# Designing a minibinder for a response regulator receiver protein

How can a small helical protein cover exposed hydrophobic side chains while accommodating the polar and charged groups around them? That is the problem at this site on a response regulator receiver protein from Burkholderiaceae, where aromatic rings and alanines lie among amides, acids and bases. Burying nonpolar surface is generally favorable, whereas a polar group stripped of water needs a new partner.

The target sequence, which may be one domain of the protein: MTSDRHSRRCHPWTERKVQADSSRLHVLVVDDNINAAQALAAYLSFEGMECRLAYGGAEAIRMGTDWNPDVIIMDISMPECNGFQAALALRHDERTSPIAIIAFTALDESEVRRHLTNHEFDGYCQKGQEPAHLTALITRLAQTNGGVSALRS

The starting binder, 92 residues long: SFEEFIKQVAAAMWEYARLMSGDDEGVSKEEFIEEFEESAESYRGEEDSEEGEELIEKVRKLFSADEEESQEIFKELVEMLREFRRALRRRR

All structures and binding outcomes described here are computed predictions, not measurements.

The binder meets the target mainly through its helices 1 and 4. Each trial mutates the incumbent, meaning the best binder design so far, and is compared with it.

## Trial 1: p.Met13Glu

What happens when glutamate replaces Met13 in helix 1?

Result: Predicted affinity is much lower. Met13 only grazes target Ala39, and the variant cannot be placed reliably on the target. A plausible reason is that even a marginal nonpolar contact is a costly place for a carboxylate, which an alanine side chain cannot compensate for lost water.

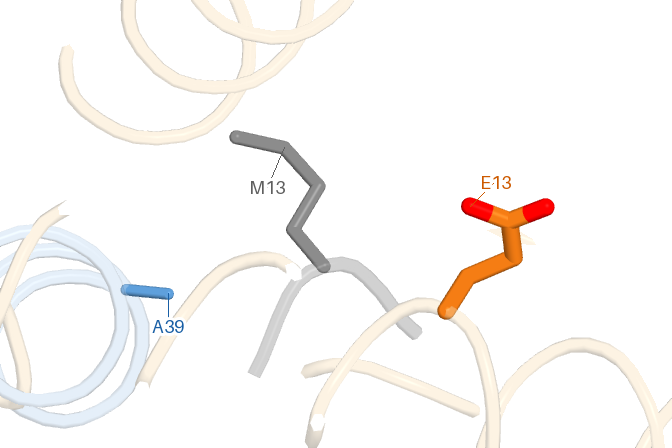
Close-up of p.Met13Glu overlaid on the incumbent's pose near target Ala39, with the old side chain gray, the new one orange and target residues blue. The close-ups each come from a single predicted structure, whose polar contacts are dashed; a bond that most other predictions lack is treated as absent in the text.

## Trial 2: p.Met13Glu + p.Ser21Gly + p.Glu25Met

How does the same glutamate fare alongside a glycine in helix 1 and a methionine in the following loop?

Result: The combination is expected to reduce affinity greatly. In the incumbent, Met13 brushes target Ala39, Ser21 brushes target Asn33, and Glu25 skims target Ala106, Lys127 and Gly128. No dependable arrangement emerges for the variant. Since p.Met13Glu produces a large predicted loss alone, the effects of its companions remain unknown.

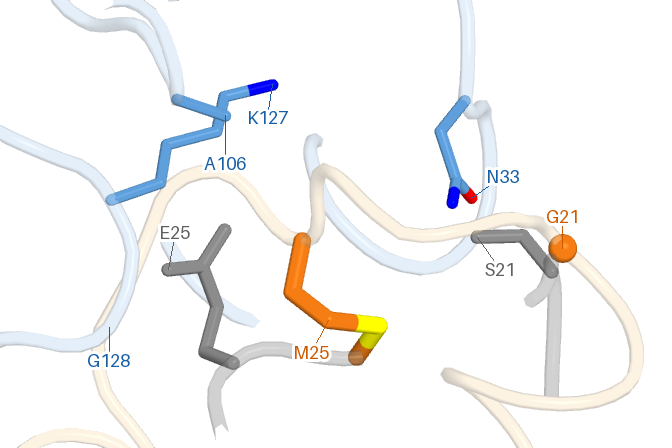
The mutations p.Glu25Met + p.Ser21Gly overlaid on the incumbent's pose, with target Asn33, Ala106, Lys127 and Gly128.

## Trial 3: p.Ala17Ser

What does adding a hydroxyl group at position 17 of helix 1 do?

Result: It is predicted to impair binding. Ala17 rests against target Asn35 and Ala36, while the serine's contacts are uncertain. Serine is only a little larger, so the cost may come from enclosing a hydroxyl without a well-aligned hydrogen-bond partner.

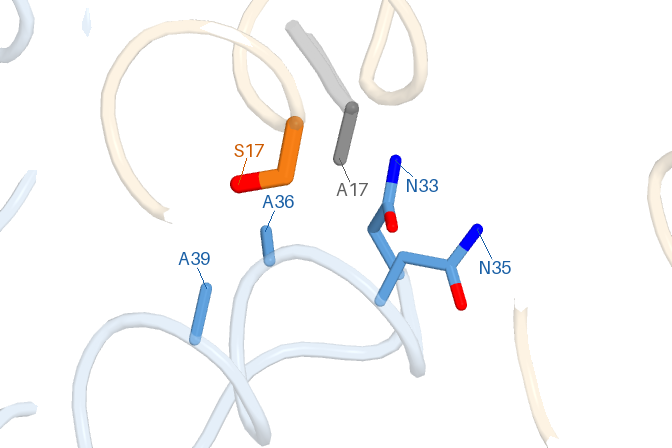
The site of p.Ala17Ser, with target Asn33, Asn35, Ala36 and Ala39.

## Trial 4: p.Arg18Lys + p.Glu25Asp + p.Arg82His

How do these fairly conservative mutations in helix 1, the loop and helix 4 affect the design?

Result: The variant is expected to be a weaker binder. Arg18 lies against target Lys127 despite their shared positive charge, Glu25 is peripheral, and Arg82 has no consistent target partner. Lysine would preserve the possible repulsion at position 18, but the variant's placement is unresolved, and the contacts do not explain the loss.

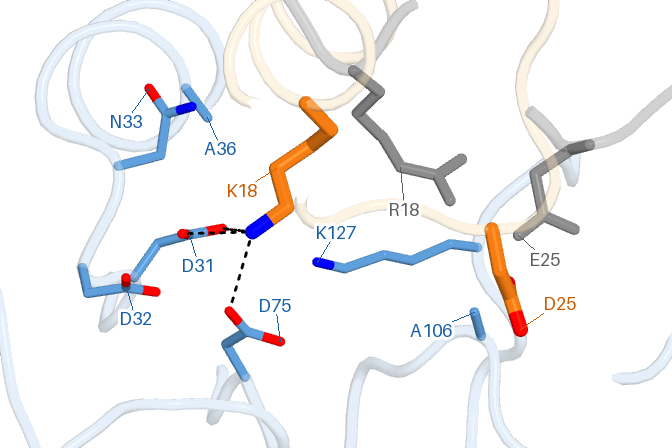
A view of p.Arg18Lys + p.Glu25Asp, with target residues including Asp31, Asp32, Asp75 and Lys127.

## Trial 5: p.Val78Glu

What follows from exchanging Val78 in helix 4 for an acidic residue?

Result: The mutation is computed to be strongly unfavorable. Val78 sits against target Gln38, and with glutamate there is no well-defined complex. Although glutamate can hydrogen-bond to an amide, this spot seems better served by valine's compact nonpolar surface.

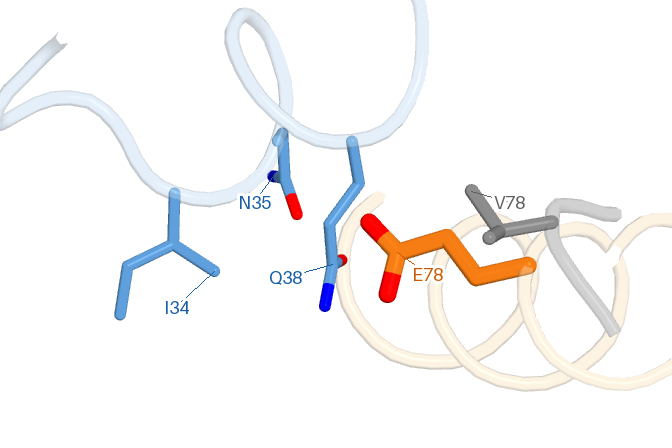
The site of p.Val78Glu, with target Ile34, Asn35 and Gln38.

## Trial 6: p.Ala10Asn + p.Ala17Gly + p.Glu25Asp

What if one helix 1 alanine grows, another shrinks, and the loop glutamate is shortened?

Result: Predicted affinity is far lower. Ala10 contacts target Tyr43, Ala17 contacts target Asn35 and Ala36, and Glu25 hardly reaches the target. Their replacements' contacts cannot be assigned. Asparagine may crowd the aromatic ring, while glycine removes a methyl group and tends to loosen helices. No single mutation can be blamed.

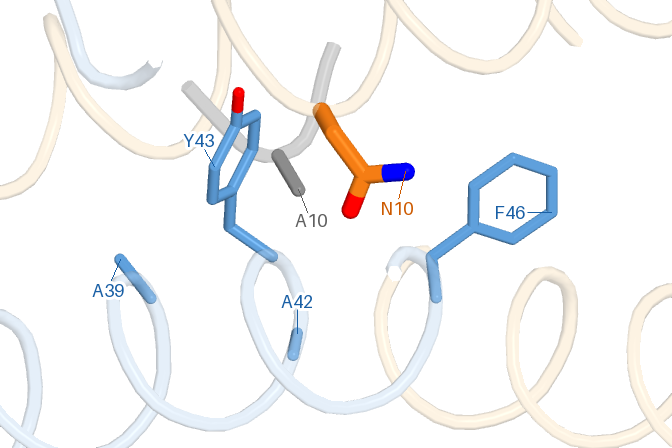
The site of p.Ala10Asn, with target Ala39, Ala42, Tyr43 and Phe46.

## Trial 7: p.Lys7Tyr + p.Glu25Asp + p.Leu81Tyr

How does the design respond to tyrosines in helices 1 and 4, together with the loop aspartate?

Result: These mutations are predicted to impair binding severely. Lys7 lies along target Tyr43 and Phe46 and forms a salt bridge with target Glu47. Leu81 lightly touches target Ala42 and Phe46, and Glu25 is marginal. The variant has no trustworthy binding geometry. Tyrosine cannot keep the salt bridge, and the added rings may be too bulky, though these effects are not separated.

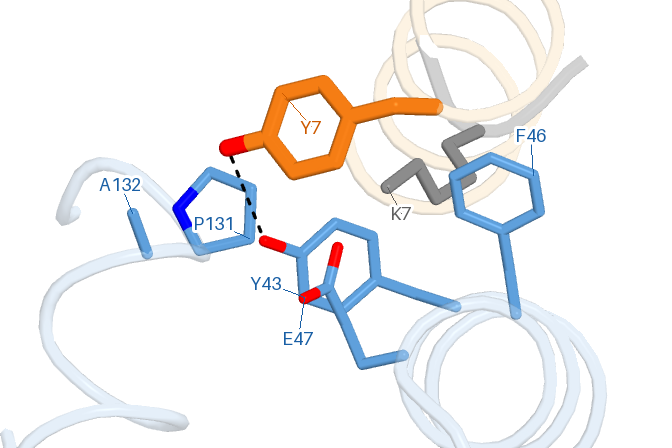
A view of p.Lys7Tyr, with target Tyr43, Phe46, Glu47, Pro131 and Ala132.

## Trial 8: p.Lys7Arg

What is the effect of swapping one basic residue for another at position 7?

Result: The swap is expected to reduce affinity. Arginine could in principle inherit lysine's salt bridge with target Glu47, but its contacts are undetermined. Charge alone appears insufficient: the broad guanidinium group may fit less well than lysine's slim chain beside target Tyr43 and Phe46.

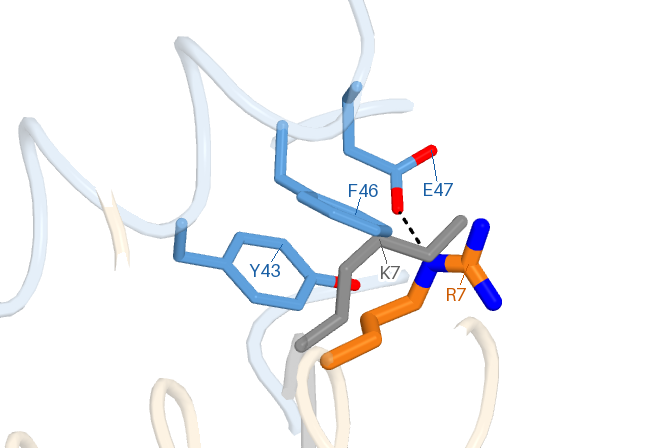
The site of p.Lys7Arg, with target Tyr43, Phe46 and Glu47.

## Trial 9: p.Lys7Gly

What happens when position 7 has no side chain?

Result: This variant is expected to be a much weaker binder. Glycine can supply neither the packing against target Tyr43 and Phe46 nor the charge for target Glu47, and no convincing complex is modelled. Those losses, perhaps with a less stable helix, could explain why it fares worse than arginine.

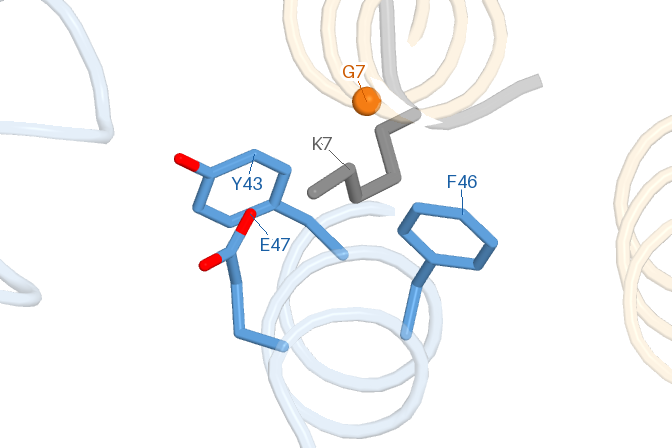
The site of p.Lys7Gly, with target Tyr43, Phe46 and Glu47.

## Trial 10: p.Ile6Leu

Does it matter which of two isomers occupies position 6 in helix 1?

Result: Leucine is predicted to improve binding, and this variant replaces the starting design as the incumbent. Both isomers contact target Phe46, but binder Leu81 now settles against that ring too. Moving the side-chain branch away from the backbone may let the two helices close around it more snugly.

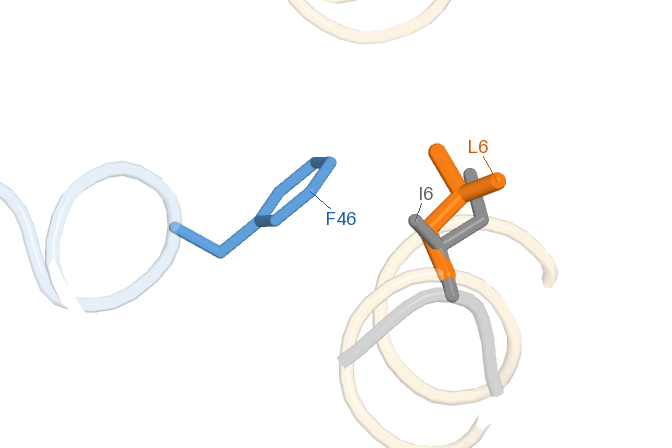
A view of p.Ile6Leu beside target Phe46.

## Trial 11: p.Leu81Arg

With Leu6 retained, what does arginine do at position 81 of helix 4?

Result: It is computed to be highly unfavorable. Leu81 forms part of the nonpolar cover over target Phe46, whereas the arginine variant has no clear placement. A charged group probably pays heavily for losing water in these surroundings.

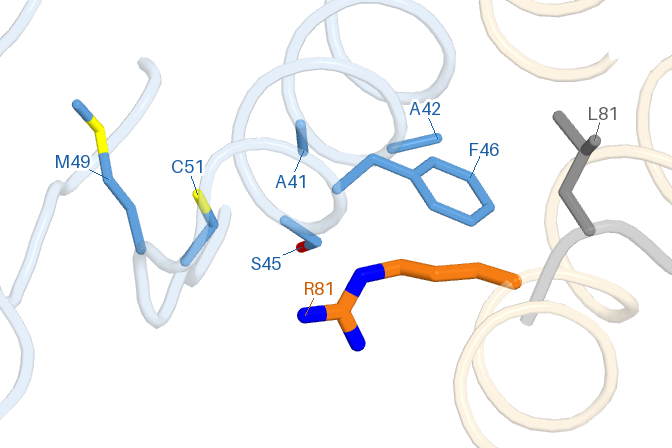
The mutation p.Leu81Arg overlaid on the incumbent's pose, with target residues including Ala42, Ser45 and Phe46.

## Trial 12: p.Ala10Gly + p.Ala17Val + p.Arg89Lys

What comes of placing glycine and valine in helix 1 and lysine in helix 4?

Result: The set is expected to reduce affinity sharply. In the incumbent, Ala10 fits against target Ala42 and Tyr43, Ala17 meets target Asn35 and Ala36, and Arg89 is near the similarly charged target Arg24. The new contacts are too uncertain to describe. Glycine may leave a gap and branched valine may crowd its neighbors, but neither is tested alone.

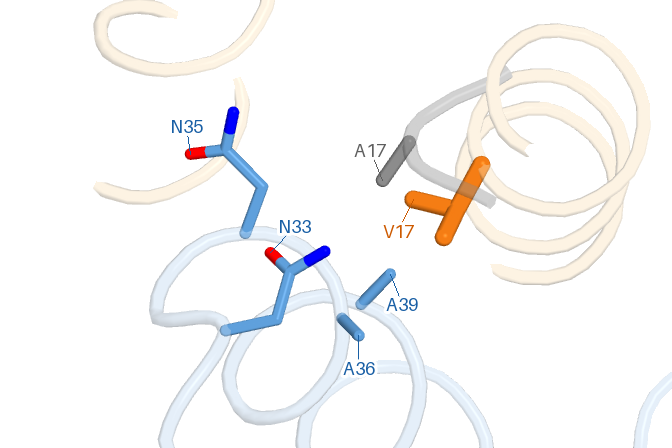
The site of p.Ala17Val, with target Asn33, Asn35, Ala36 and Ala39.

## Trial 13: p.Glu3Arg

What does reversing a charge near the start of helix 1 do?

Result: Predicted affinity is much higher, and Arg3 joins Leu6 in the incumbent. Glu3 only grazes target Phe46, whereas Arg3 lies against it and hydrogen-bonds to its backbone. Arginine likely suits this spot because it combines a long packing surface with hydrogen-bond donors, which glutamate's side chain lacks.

Contacts also shift along helix 4. Binder Leu88 now meets target Phe46, and binder Arg89 rests against target Arg24 while hydrogen-bonding to the backbone of target Met49. Binder Phe74 loses its packing with target Ala39. Binder Arg85 gives up its hydrogen bond to the backbone of target Ser45, but also leaves the vicinity of positively charged target Arg24.

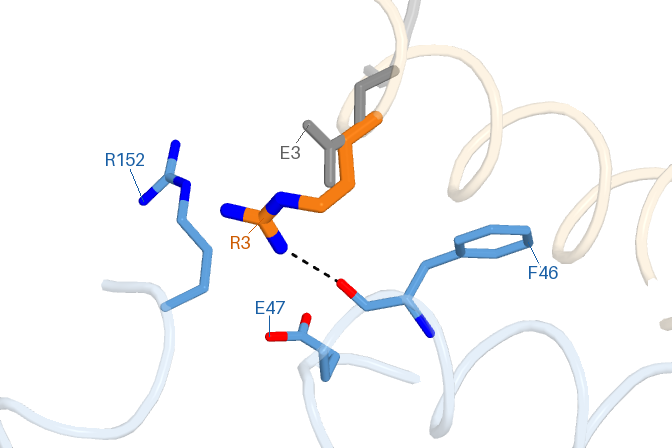
A view of p.Glu3Arg, with target Phe46, Glu47 and Arg152.

## Trial 14: p.Arg18Leu + p.Asp24Leu + p.Arg85Leu

What if charged residues in helix 1, the loop and helix 4 all become leucine?

Result: Together they are expected to enhance affinity, and all three are carried forward. Arg18 only skims target Gly128 in the incumbent, while Leu18 packs against target Lys127. Asp24 has no steady partner, and Leu24 just reaches target Gly128. Leu85 keeps arginine's contacts with target Ser45 and Phe46. Elsewhere, binder Trp14 gains contact with target Gly128, and binder Ser21 hydrogen-bonds to target Asn33.

Less positive charge near target Lys127 and more nonpolar cover for target Phe46 could both contribute, but the credit belongs to the set.

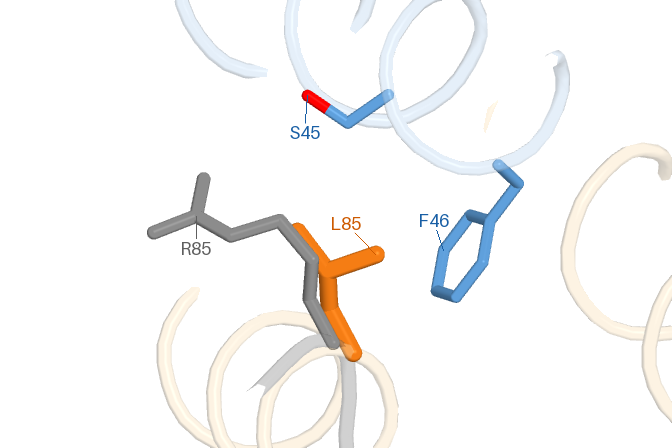
The site of p.Arg85Leu, with target Ser45 and Phe46.

## Trial 15: p.Leu6Ile + p.Ala11Leu + p.Leu24Tyr

How does restoring Ile6 combine with larger side chains at position 11 in helix 1 and position 24 in the loop?

Result: The combination is predicted to impair binding greatly and is not kept. Ile6 still contacts target Phe46, and Tyr24 meets target Gly128 more fully than leucine does. However, Ala11 touches both target Tyr43 and Pro131, while Leu11 keeps only the proline, and binder Trp14 loses target Gly128. The larger residues may disturb the seating of helix 1. Reversing the mutation from trial 10 may add to the cost, though the individual shares are unknown.

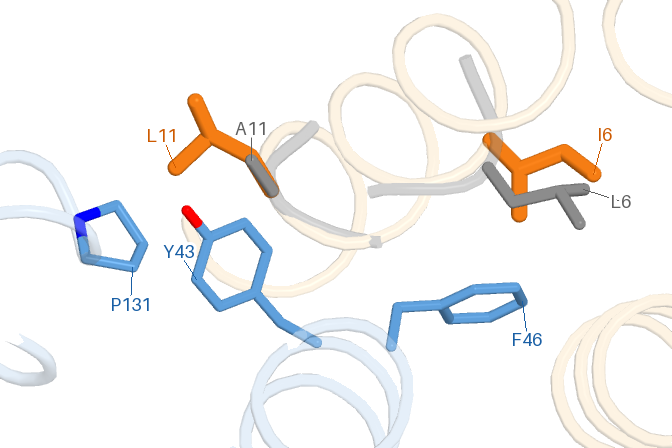
A view of p.Ala11Leu + p.Leu6Ile, with target Tyr43, Phe46 and Pro131.

## The final design

The best design is that of trial 14, carrying p.Glu3Arg + p.Ile6Leu + p.Arg18Leu + p.Asp24Leu + p.Arg85Leu. Its predicted affinity is far higher than the starting design's, and its interface is modelled with confidence.

Final sequence: SFREFLKQVAAAMWEYALLMSGDLEGVSKEEFIEEFEESAESYRGEEDSEEGEELIEKVRKLFSADEEESQEIFKELVEMLREFLRALRRRR

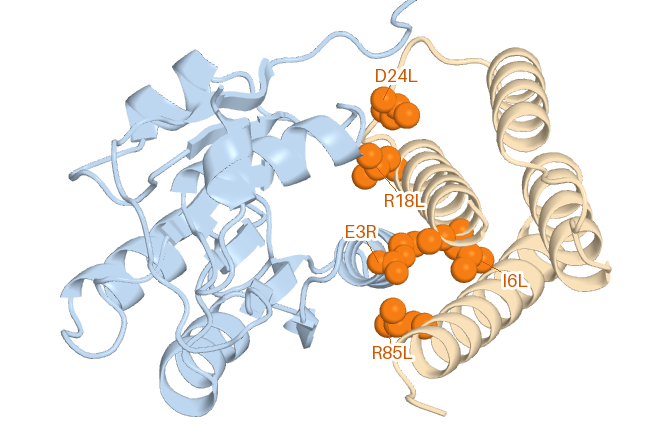
The whole final complex, with the target pale blue, the binder pale orange and side chains that differ from the start as orange spheres.

## What this target wants from a binder

The predictions favor a nonpolar enclosure around target Phe46, built from binder Leu6, Leu81, Leu85 and Leu88. They also strongly favor arginine over glutamate at nearby position 3, although its direct contacts are not prominent in the final model.

Along helix 1, they favor Lys7, which packs against target Tyr43 and Phe46 while pairing with target Glu47, and small alanines at positions 10, 11 and 17. Of those alanines, only Ala17 is tested alone. Binder Trp14, never mutated, spreads its large ring across a patch that includes target Ala36, Leu40, Phe104 and Pro131. Nonpolar Leu18, Phe74 and Val78 meet target Lys127, Asn35 and Gln38, respectively.

Polar links complete the modelled interface, though none is tested in isolation. Binder Ser21 and Gln71 hydrogen-bond to target Asn33 and Asn35, and binder Asp23 and Arg89 form salt bridges with target Lys127 and Glu50, respectively.

The predictions argue against glutamate at binder positions 13 and 78, arginine at 81, serine at 17, and the replacements tried for Lys7, even arginine. More tentatively, they discourage enlarging or shrinking the alanines where helix 1 lies close to the target.